# Substitutions in a minibinder against a DUF4364 protein

The only tryptophan in the target, a DUF4364 domain-containing protein from Eubacteriales, lay at one end of the modelled binding site, where a helical surface ran alongside an exposed β-strand.

Target sequence: MSEESLTLYKLMVLYMLDNLDFPLTTSQLSEFFVTHGYTSYFHMQQAVNELDESDFIRGELIRNTTHYYLTSHGREALQMFESKISDAIKNDILDYFKENKYQLRKEVNITADYYPLKKGEYMVHAQIKERGTVLMELKINVVSKEQAIAICDKWSEKSDTVYCQIMETLLLND

Starting design, a 65-residue minibinder: PSRERFELTLELKNGSTVTIVVTAENDDEARRIRSILAAAADDADDDPEASRRFRELAEALMSAN

The two are predicted to dock like this:
Amino acid sequence: MSEESLTLYKLMVLYMLDNLDFPLTTSQLSEFFVTHGYTSYFHMQQAVNELDESDFIRGELIRNTTHYYLTSHGREALQMFESKISDAIKNDILDYFKENKYQLRKEVNITADYYPLKKGEYMVHAQIKERGTVLMELKINVVSKEQAIAICDKWSEKSDTVYCQIMETLLLND
Amino acid sequence: PSRERFELTLELKNGSTVTIVVTAENDDEARRIRSILAAAADDADDDPEASRRFRELAEALMSAN
């Protein structure tokens, strides 16, 4: 990959993160580039790694996945070199976010997974986050893999209602 | 100022357990949550309304619909 192409992809990553108020994973960043034919997943790992090494982005490990935030250094670099990103590329990014922003936010903020336990049980671990803070977690023991999967599948739909009802119970009658 | 986290564990009718963890936004919320949870613990012989509501919510989440 040429140095000019790699530099452009790095600037595009900075531009993407600057246009969101939540972090993205390497996989989420790469999806844009791959689906629009800009580059490969392998080259995106290189670009993200180099941005992190330069302190233009910063990773936070959450549930075995690194979530990247734009740093003040990264924002300064973007401000200095943003004109190297063509209007066509900026429009591709903005249109992508217009269509996908809510789903991307949900993927990093509203999560559920399950883990096998000893004795053939499963633990469901569901979370709601806001700005990197875990607002609520549920940990539920189940004895069926099918039930664990069902809870995880429903979590994104049910999470806001569950959160509001729990907090209403904890706060309203004090 | 760190945001305080609170944990509640409930046993459901089918024997499953549910652990709920919430983070208070500020000290005032933390005080209110602590008060409710302390009251529920002191009424161990009664079925506190808060515990019943939490169990109902957890059971609804675990249902097929």

All structures and outcomes described here came from computation, and none was measured in an experiment.

In the starting model, the binder's second strand paired with the target strand through backbone hydrogen bonds to L135, E137, K139 and N141. Its first helix met target L170 and L171, while its second helix ran across the target's helical surface from L170 to W155 and Q147. Each trial made one substitution in the working design, the best variant up to that point, and was compared with it.

## Trial 1: L57N

Binder L57, in the second helix, rested against target Q165 and I166. Replacing it with asparagine caused a large predicted loss, and the starting design was retained. The variant could not be placed reliably on the target. A short, polar amide was probably a poor substitute for leucine against the hydrophobic I166.

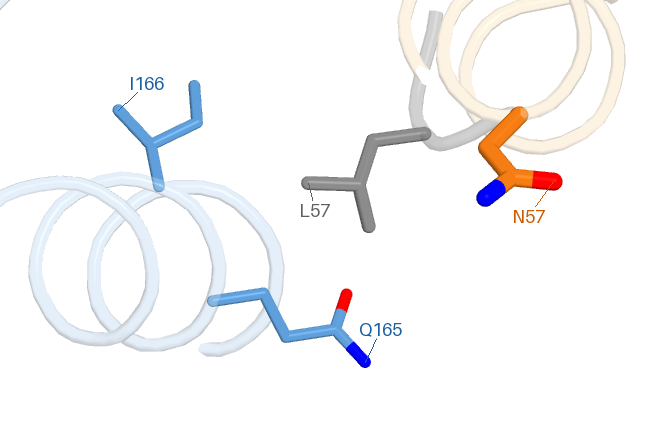
L57N overlaid on the earlier design's pose near target Q165 and I166, with the old side chain in gray, the new one in orange and target residues in blue. These views use one predicted model apiece and draw its polar contacts as dashes; the text follows the consensus of the predictions, so the two can differ.

## Trial 2: R32Y

In the first helix, binder R32 lay against target L171 and hydrogen-bonded to its backbone. The tyrosine variant was predicted to bind far worse and was set aside. No dependable complex emerged. A rigid ring may have been unable to reproduce the flexible reach and hydrogen bonding of arginine at the end of the target helix.

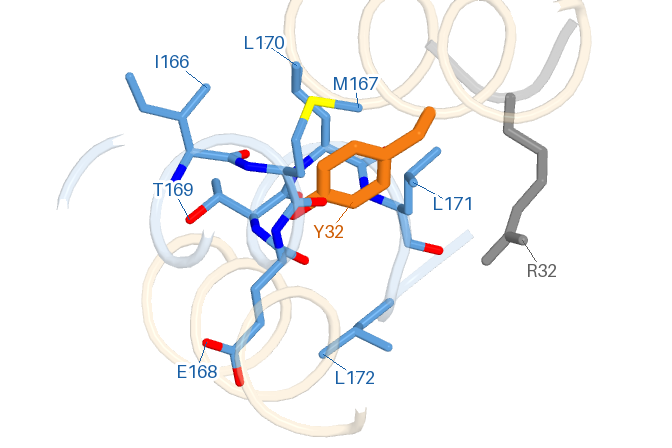
R32Y overlaid on the earlier design's pose, with target residues I166 through L172.

## Trial 3: I36V

This substitution removed a methyl group from binder I36, a first-helix residue touching target L170. The modelled interaction got stronger, and I36V entered the working design. Valine still touched L170, so the contacts alone did not explain the gain. The smaller side chain may have let the helix settle more comfortably against the target.

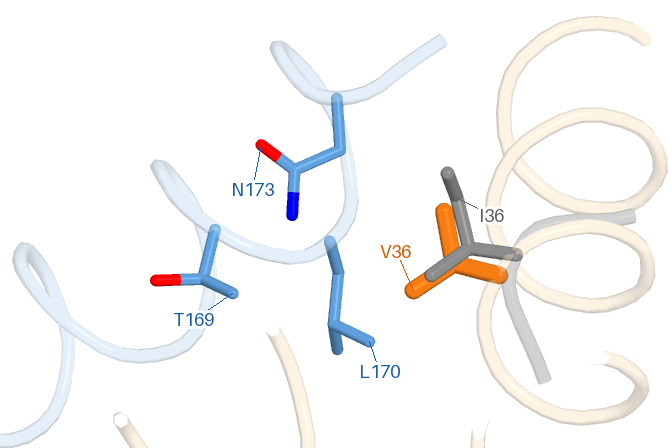
I36V with target T169, L170 and N173.

## Trial 4: V36L

Binder V36, in contact with target L170, was next changed to leucine. The substitution was predicted to be harmful, so valine stayed. Leucine also reached L170, but the distant binder residue L61 lost its contact with target I151 and its backbone hydrogen bond to K154. With both isoleucine and leucine ranking below valine, space at this position was probably limited.

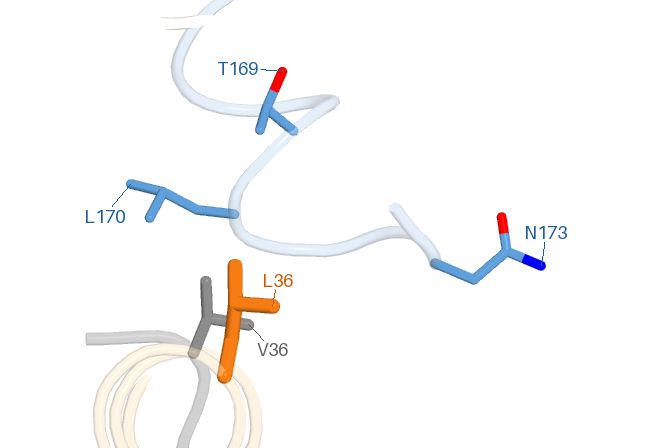
V36L with target T169, L170 and N173.

## Trial 5: A64G

Glycine replaced binder A64, which sat in the C-terminal loop without a consistent target contact. Predicted binding was about the same, and alanine was kept. The G64 backbone formed a hydrogen bond to target K154, but a bond so near the chain end, where the backbone is often mobile, apparently added little.

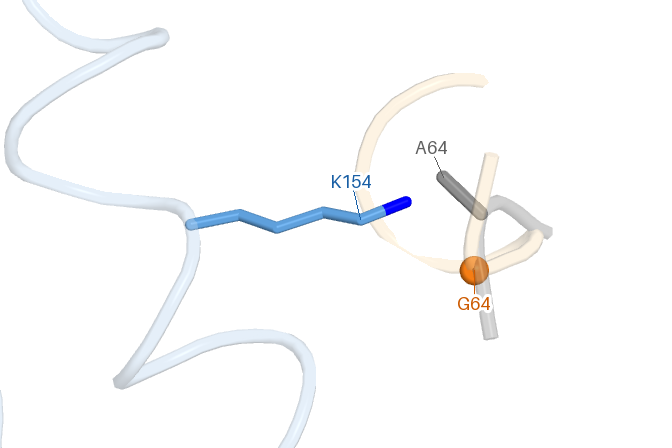
A64G with target K154.

## Trial 6: L57I

Binder L57, lying against target Q165 and I166, was exchanged for its isomer isoleucine. The result was a predicted gain, and L57I was carried forward. I57 kept both neighbours and also reached target V162. Branching closer to the backbone probably fitted this stretch of helix better while preserving the hydrophobic character that asparagine lacked.

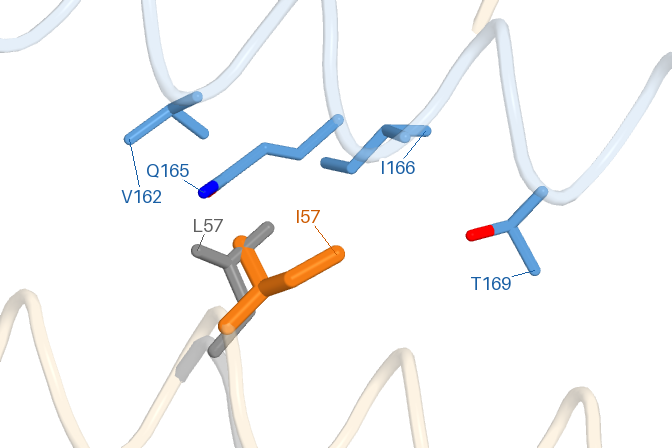
L57I with target V162, Q165, I166 and T169.

## Trial 7: F54L

The ring of binder F54, in the second helix, contacted target I166, T169 and L170. With leucine in its place, the variant was expected to be a stronger binder and became the working design. L54 retained I166 and T169, although both it and binder L37 lost touch with target L170. The contacts offered no clear reason for the gain, but removing the bulky ring may have eased crowding between the helices.

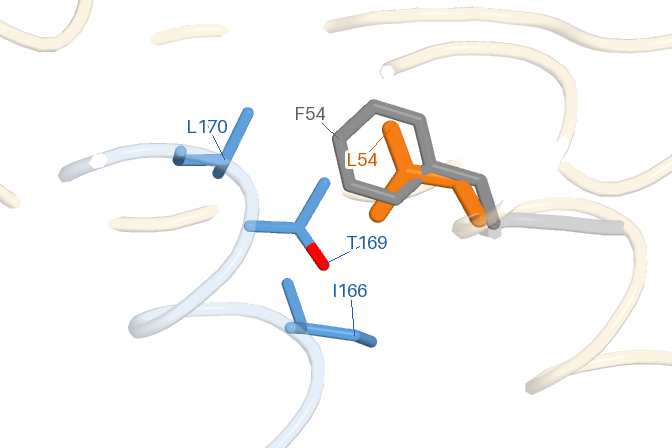
F54L with target I166, T169 and L170.

## Trial 8: S51I

Binder S51, a second-helix residue with no regular partner on the target, was changed to isoleucine. The substitution was predicted to be harmless but brought no advantage, and it was not adopted. I51 did not engage the target either, so its added hydrophobic surface presumably went unused.

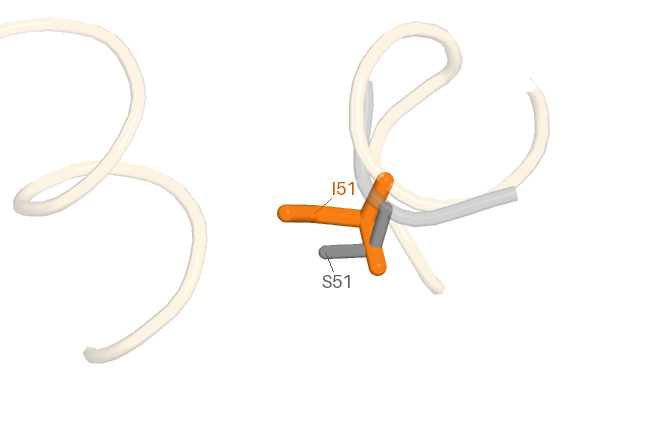
S51I, with no target residue near enough to be drawn.

## Trial 9: I20S

From the middle of the pairing strand, binder I20 contacted both L138 on the target strand and I166 on the target helix. Serine made the modelled interaction much weaker, and isoleucine remained. The variant had no reliable bound arrangement. A small hydroxyl side chain probably left a gap in the hydrophobic packing between strand and helix.

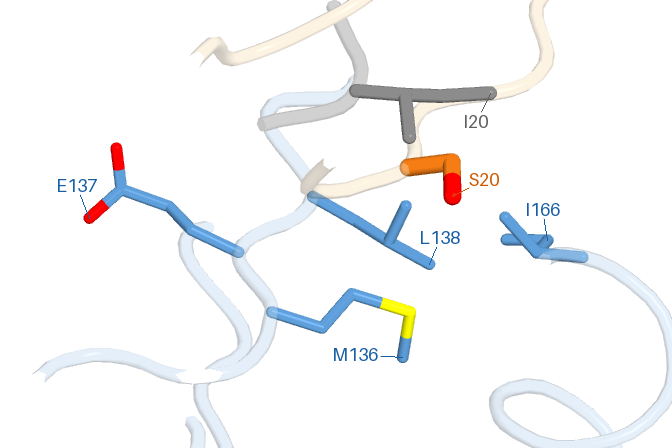
I20S overlaid on the earlier design's pose, with target M136, E137, L138 and I166.

## Trial 10: D28E

Binder D28, in the first helix, had no persistent contact with the target and was lengthened to glutamate. Predicted binding hardly changed, leaving the working design as it was. E28 carried the same charge and likewise stayed clear of the target, which was consistent with a position outside the interface.

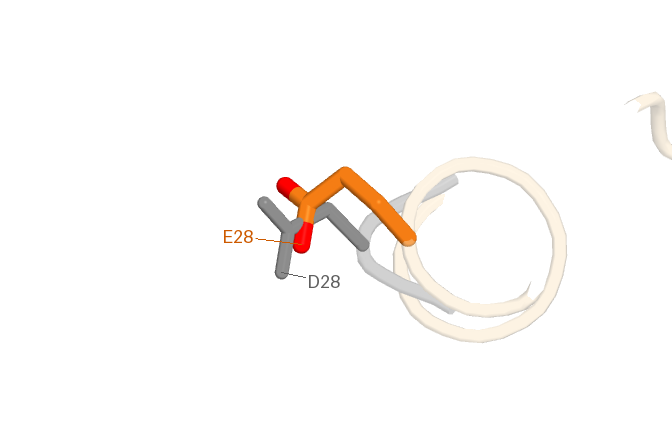
D28E, with no target residue within drawing distance.

## Trial 11: A50V

Valine was introduced at binder A50, a second-helix residue that only grazed target T169. There was no clear predicted gain or loss, and alanine stayed. V50 brushed both T169 and L170, probably too lightly to bury much additional surface.

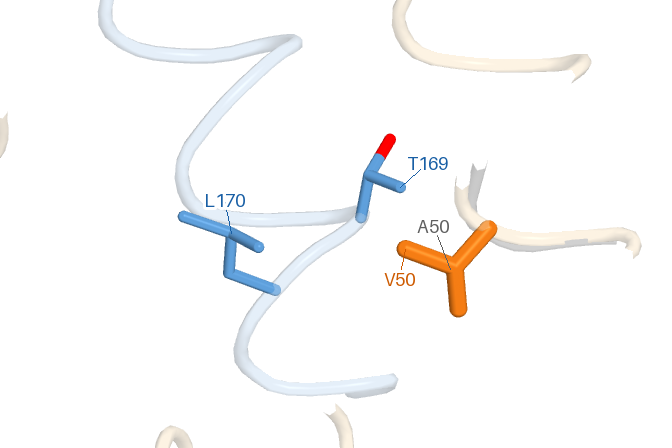
A50V with target T169 and L170, the earlier binder overlaid on the new pose.

## Trial 12: L61Y

Late in the second helix, binder L61 contacted target I151, W155 and K158, and its backbone hydrogen-bonded to K154. The tyrosine variant was predicted to bind about equally well and was not taken forward.

Y61 kept those interactions, added contacts with target L138, I140, K154 and V162, and hydrogen-bonded to the backbone of I151. Elsewhere, binder R32 gained a hydrogen bond to target N173, and binder M62 gained a contact with target I151 and a backbone hydrogen bond to K154. Why this broader footprint brought no benefit was unclear, although the cost of accommodating the ring may have offset it.

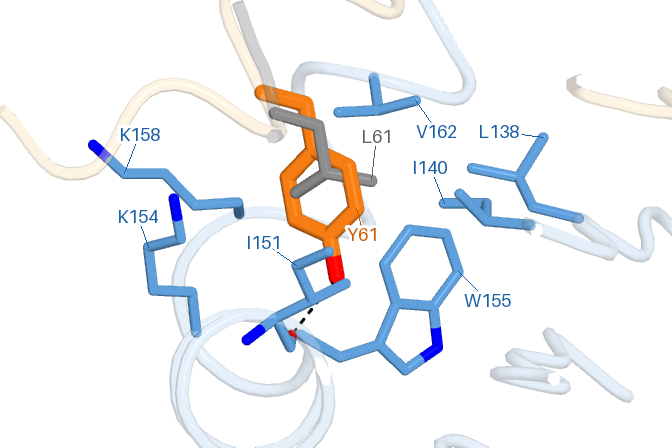
L61Y with target L138, I140, I151, K154, W155, K158 and V162.

## Trial 13: T17L

Binder T17, in the pairing strand, shared a main-chain hydrogen bond with target N141. Changing it to leucine left the modelled interaction about as strong as before, and threonine was retained. The bond to N141 persisted, as might be expected of one that needs no side chain. The backbones of binder L61 and S63 lost their hydrogen bonds to target K154 at no evident cost.

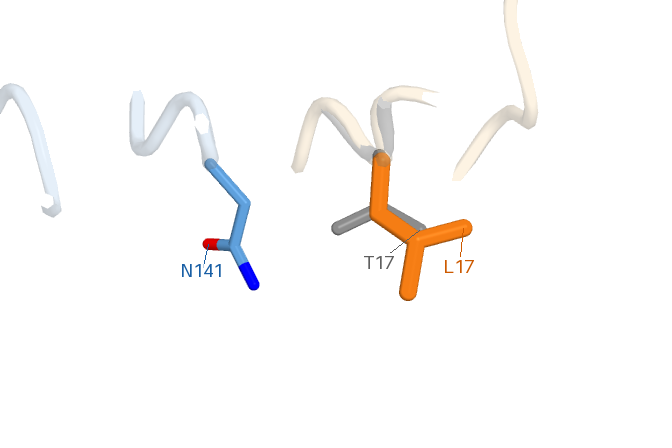
T17L with target N141.

## Trial 14: E29S

Binder E29, in the first helix, leaned on target L171. Shortening it to serine led to a predicted loss, so glutamate was kept. S29 made only glancing contact with L171. Despite its charged tip, glutamate had probably supplied useful nonpolar surface through its methylene groups, which serine was too short to match.

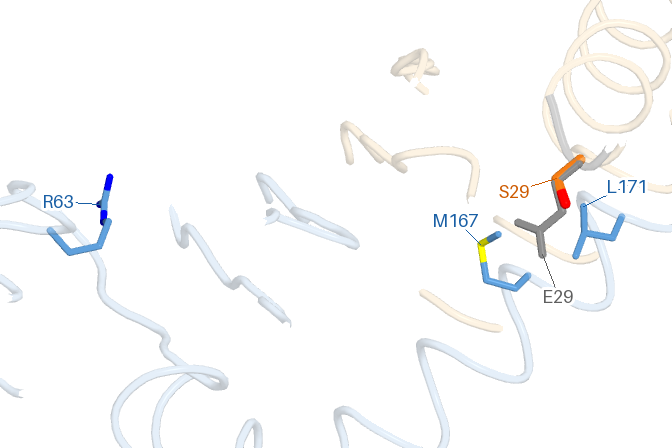
E29S with target R63, M167 and L171.

## Trial 15: R5I

Binder R5, in the first strand, had formed a salt bridge with target E137 in the starting model, but in the working design it merely skimmed target V134. Isoleucine was predicted to be neutral and was not adopted. I5 had no lasting target contact, and the backbone hydrogen bonds from binder L61 and S63 to target K154 again disappeared. Neither the arginine nor those bonds seemed to matter much in this setting.

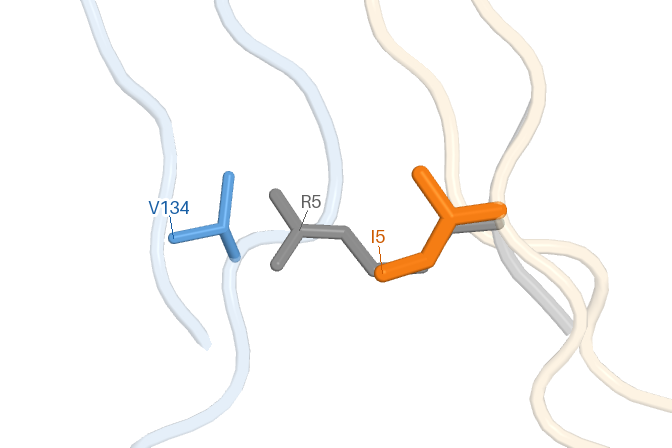
R5I with target V134.

## Trial 16: I57L

Binder I57, which touched target V162, Q165 and I166, was returned to leucine, this time with F54L present. The variant was predicted to bind worse, and isoleucine stayed. L57 no longer reached V162. Binder L61 also lost its contact with target K158 and its backbone hydrogen bond to K154, while binder T23 gained a contact with target L135. The result agreed with trial 6 and again suggested that the fit against V162 mattered.

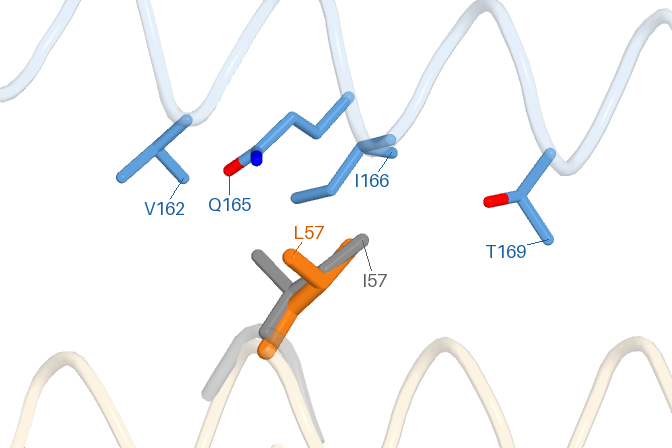
I57L with target V162, Q165, I166 and T169.

## Trial 17: V18D

Aspartate replaced binder V18, a residue of the pairing strand that sat against target I140. The variant was expected to be a far weaker binder, and valine was retained. Its position on the target was too uncertain to assign contacts. Burying a charge against isoleucine was probably costly, and the low preference of aspartate for β-strands may have added to the penalty.

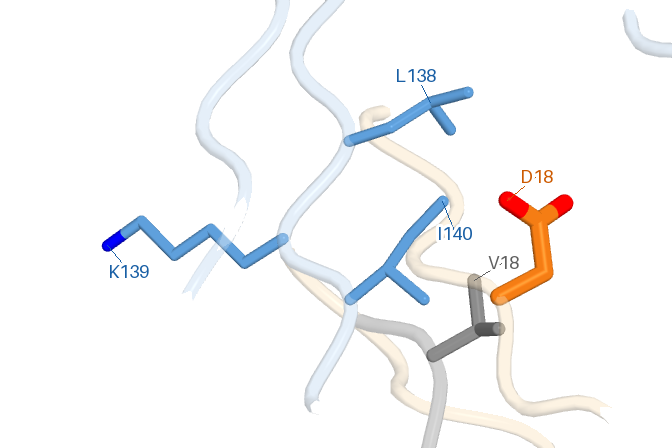
V18D overlaid on the earlier design's pose, with target L138, K139 and I140.

## The design with I36V, F54L and L57I

The best design of the series carried I36V, F54L and L57I, each an exchange of one hydrophobic side chain for another. It was predicted to bind far better than the starting design, and its interface was modelled with confidence.

Final sequence: PSRERFELTLELKNGSTVTIVVTAENDDEARRIRSVLAAAADDADDDPEASRRLREIAEALMSAN

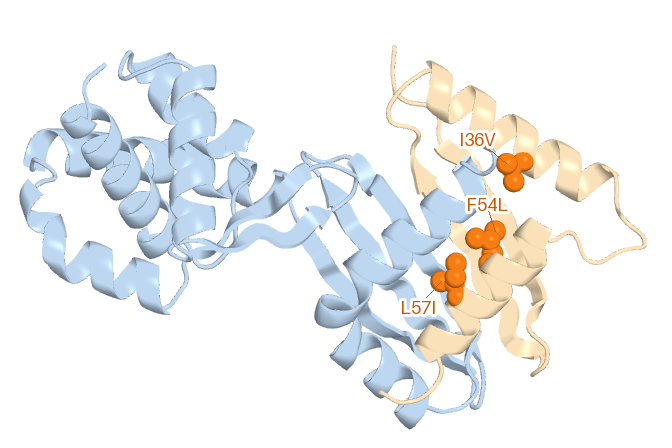
The whole final complex, with the target in pale blue, the binder in pale orange and the side chains changed by I36V, F54L and L57I as orange spheres.

## What the predictions favored at this site

The predictions favored a binder that paired a strand with target L135 to N141 and covered the adjoining helical surface with closely fitting hydrophobic side chains. On the strand, binder V18 and I20 supplied nonpolar, β-branched groups against target I140, L138 and I166. Binder V22, I33, R53 and M62 also lay in the interface, but their preferences were not tested.

In the binder's helices, shape appeared to count for more than bulk. Among the residues tried, the preferred ones were valine at 36 against target L170, leucine at 54 against I166 and T169, and isoleucine at 57 against V162, Q165 and I166. Target L171 was best served by the long, flexible side chains of binder E29 and R32, the latter also hydrogen-bonding to its backbone. Beside target W155, binder position 61 accepted either leucine or tyrosine.

The predictions weighed most heavily against small polar or charged residues at binder positions 18, 20 and 57, and against tyrosine at 32. Shortening E29 or enlarging V36 was also unfavorable. Substitutions at binder positions 5, 17, 28, 50, 51 and 64, whose side chains had little or no contact with the target, made little difference, and extra contacts alone did not ensure stronger predicted binding.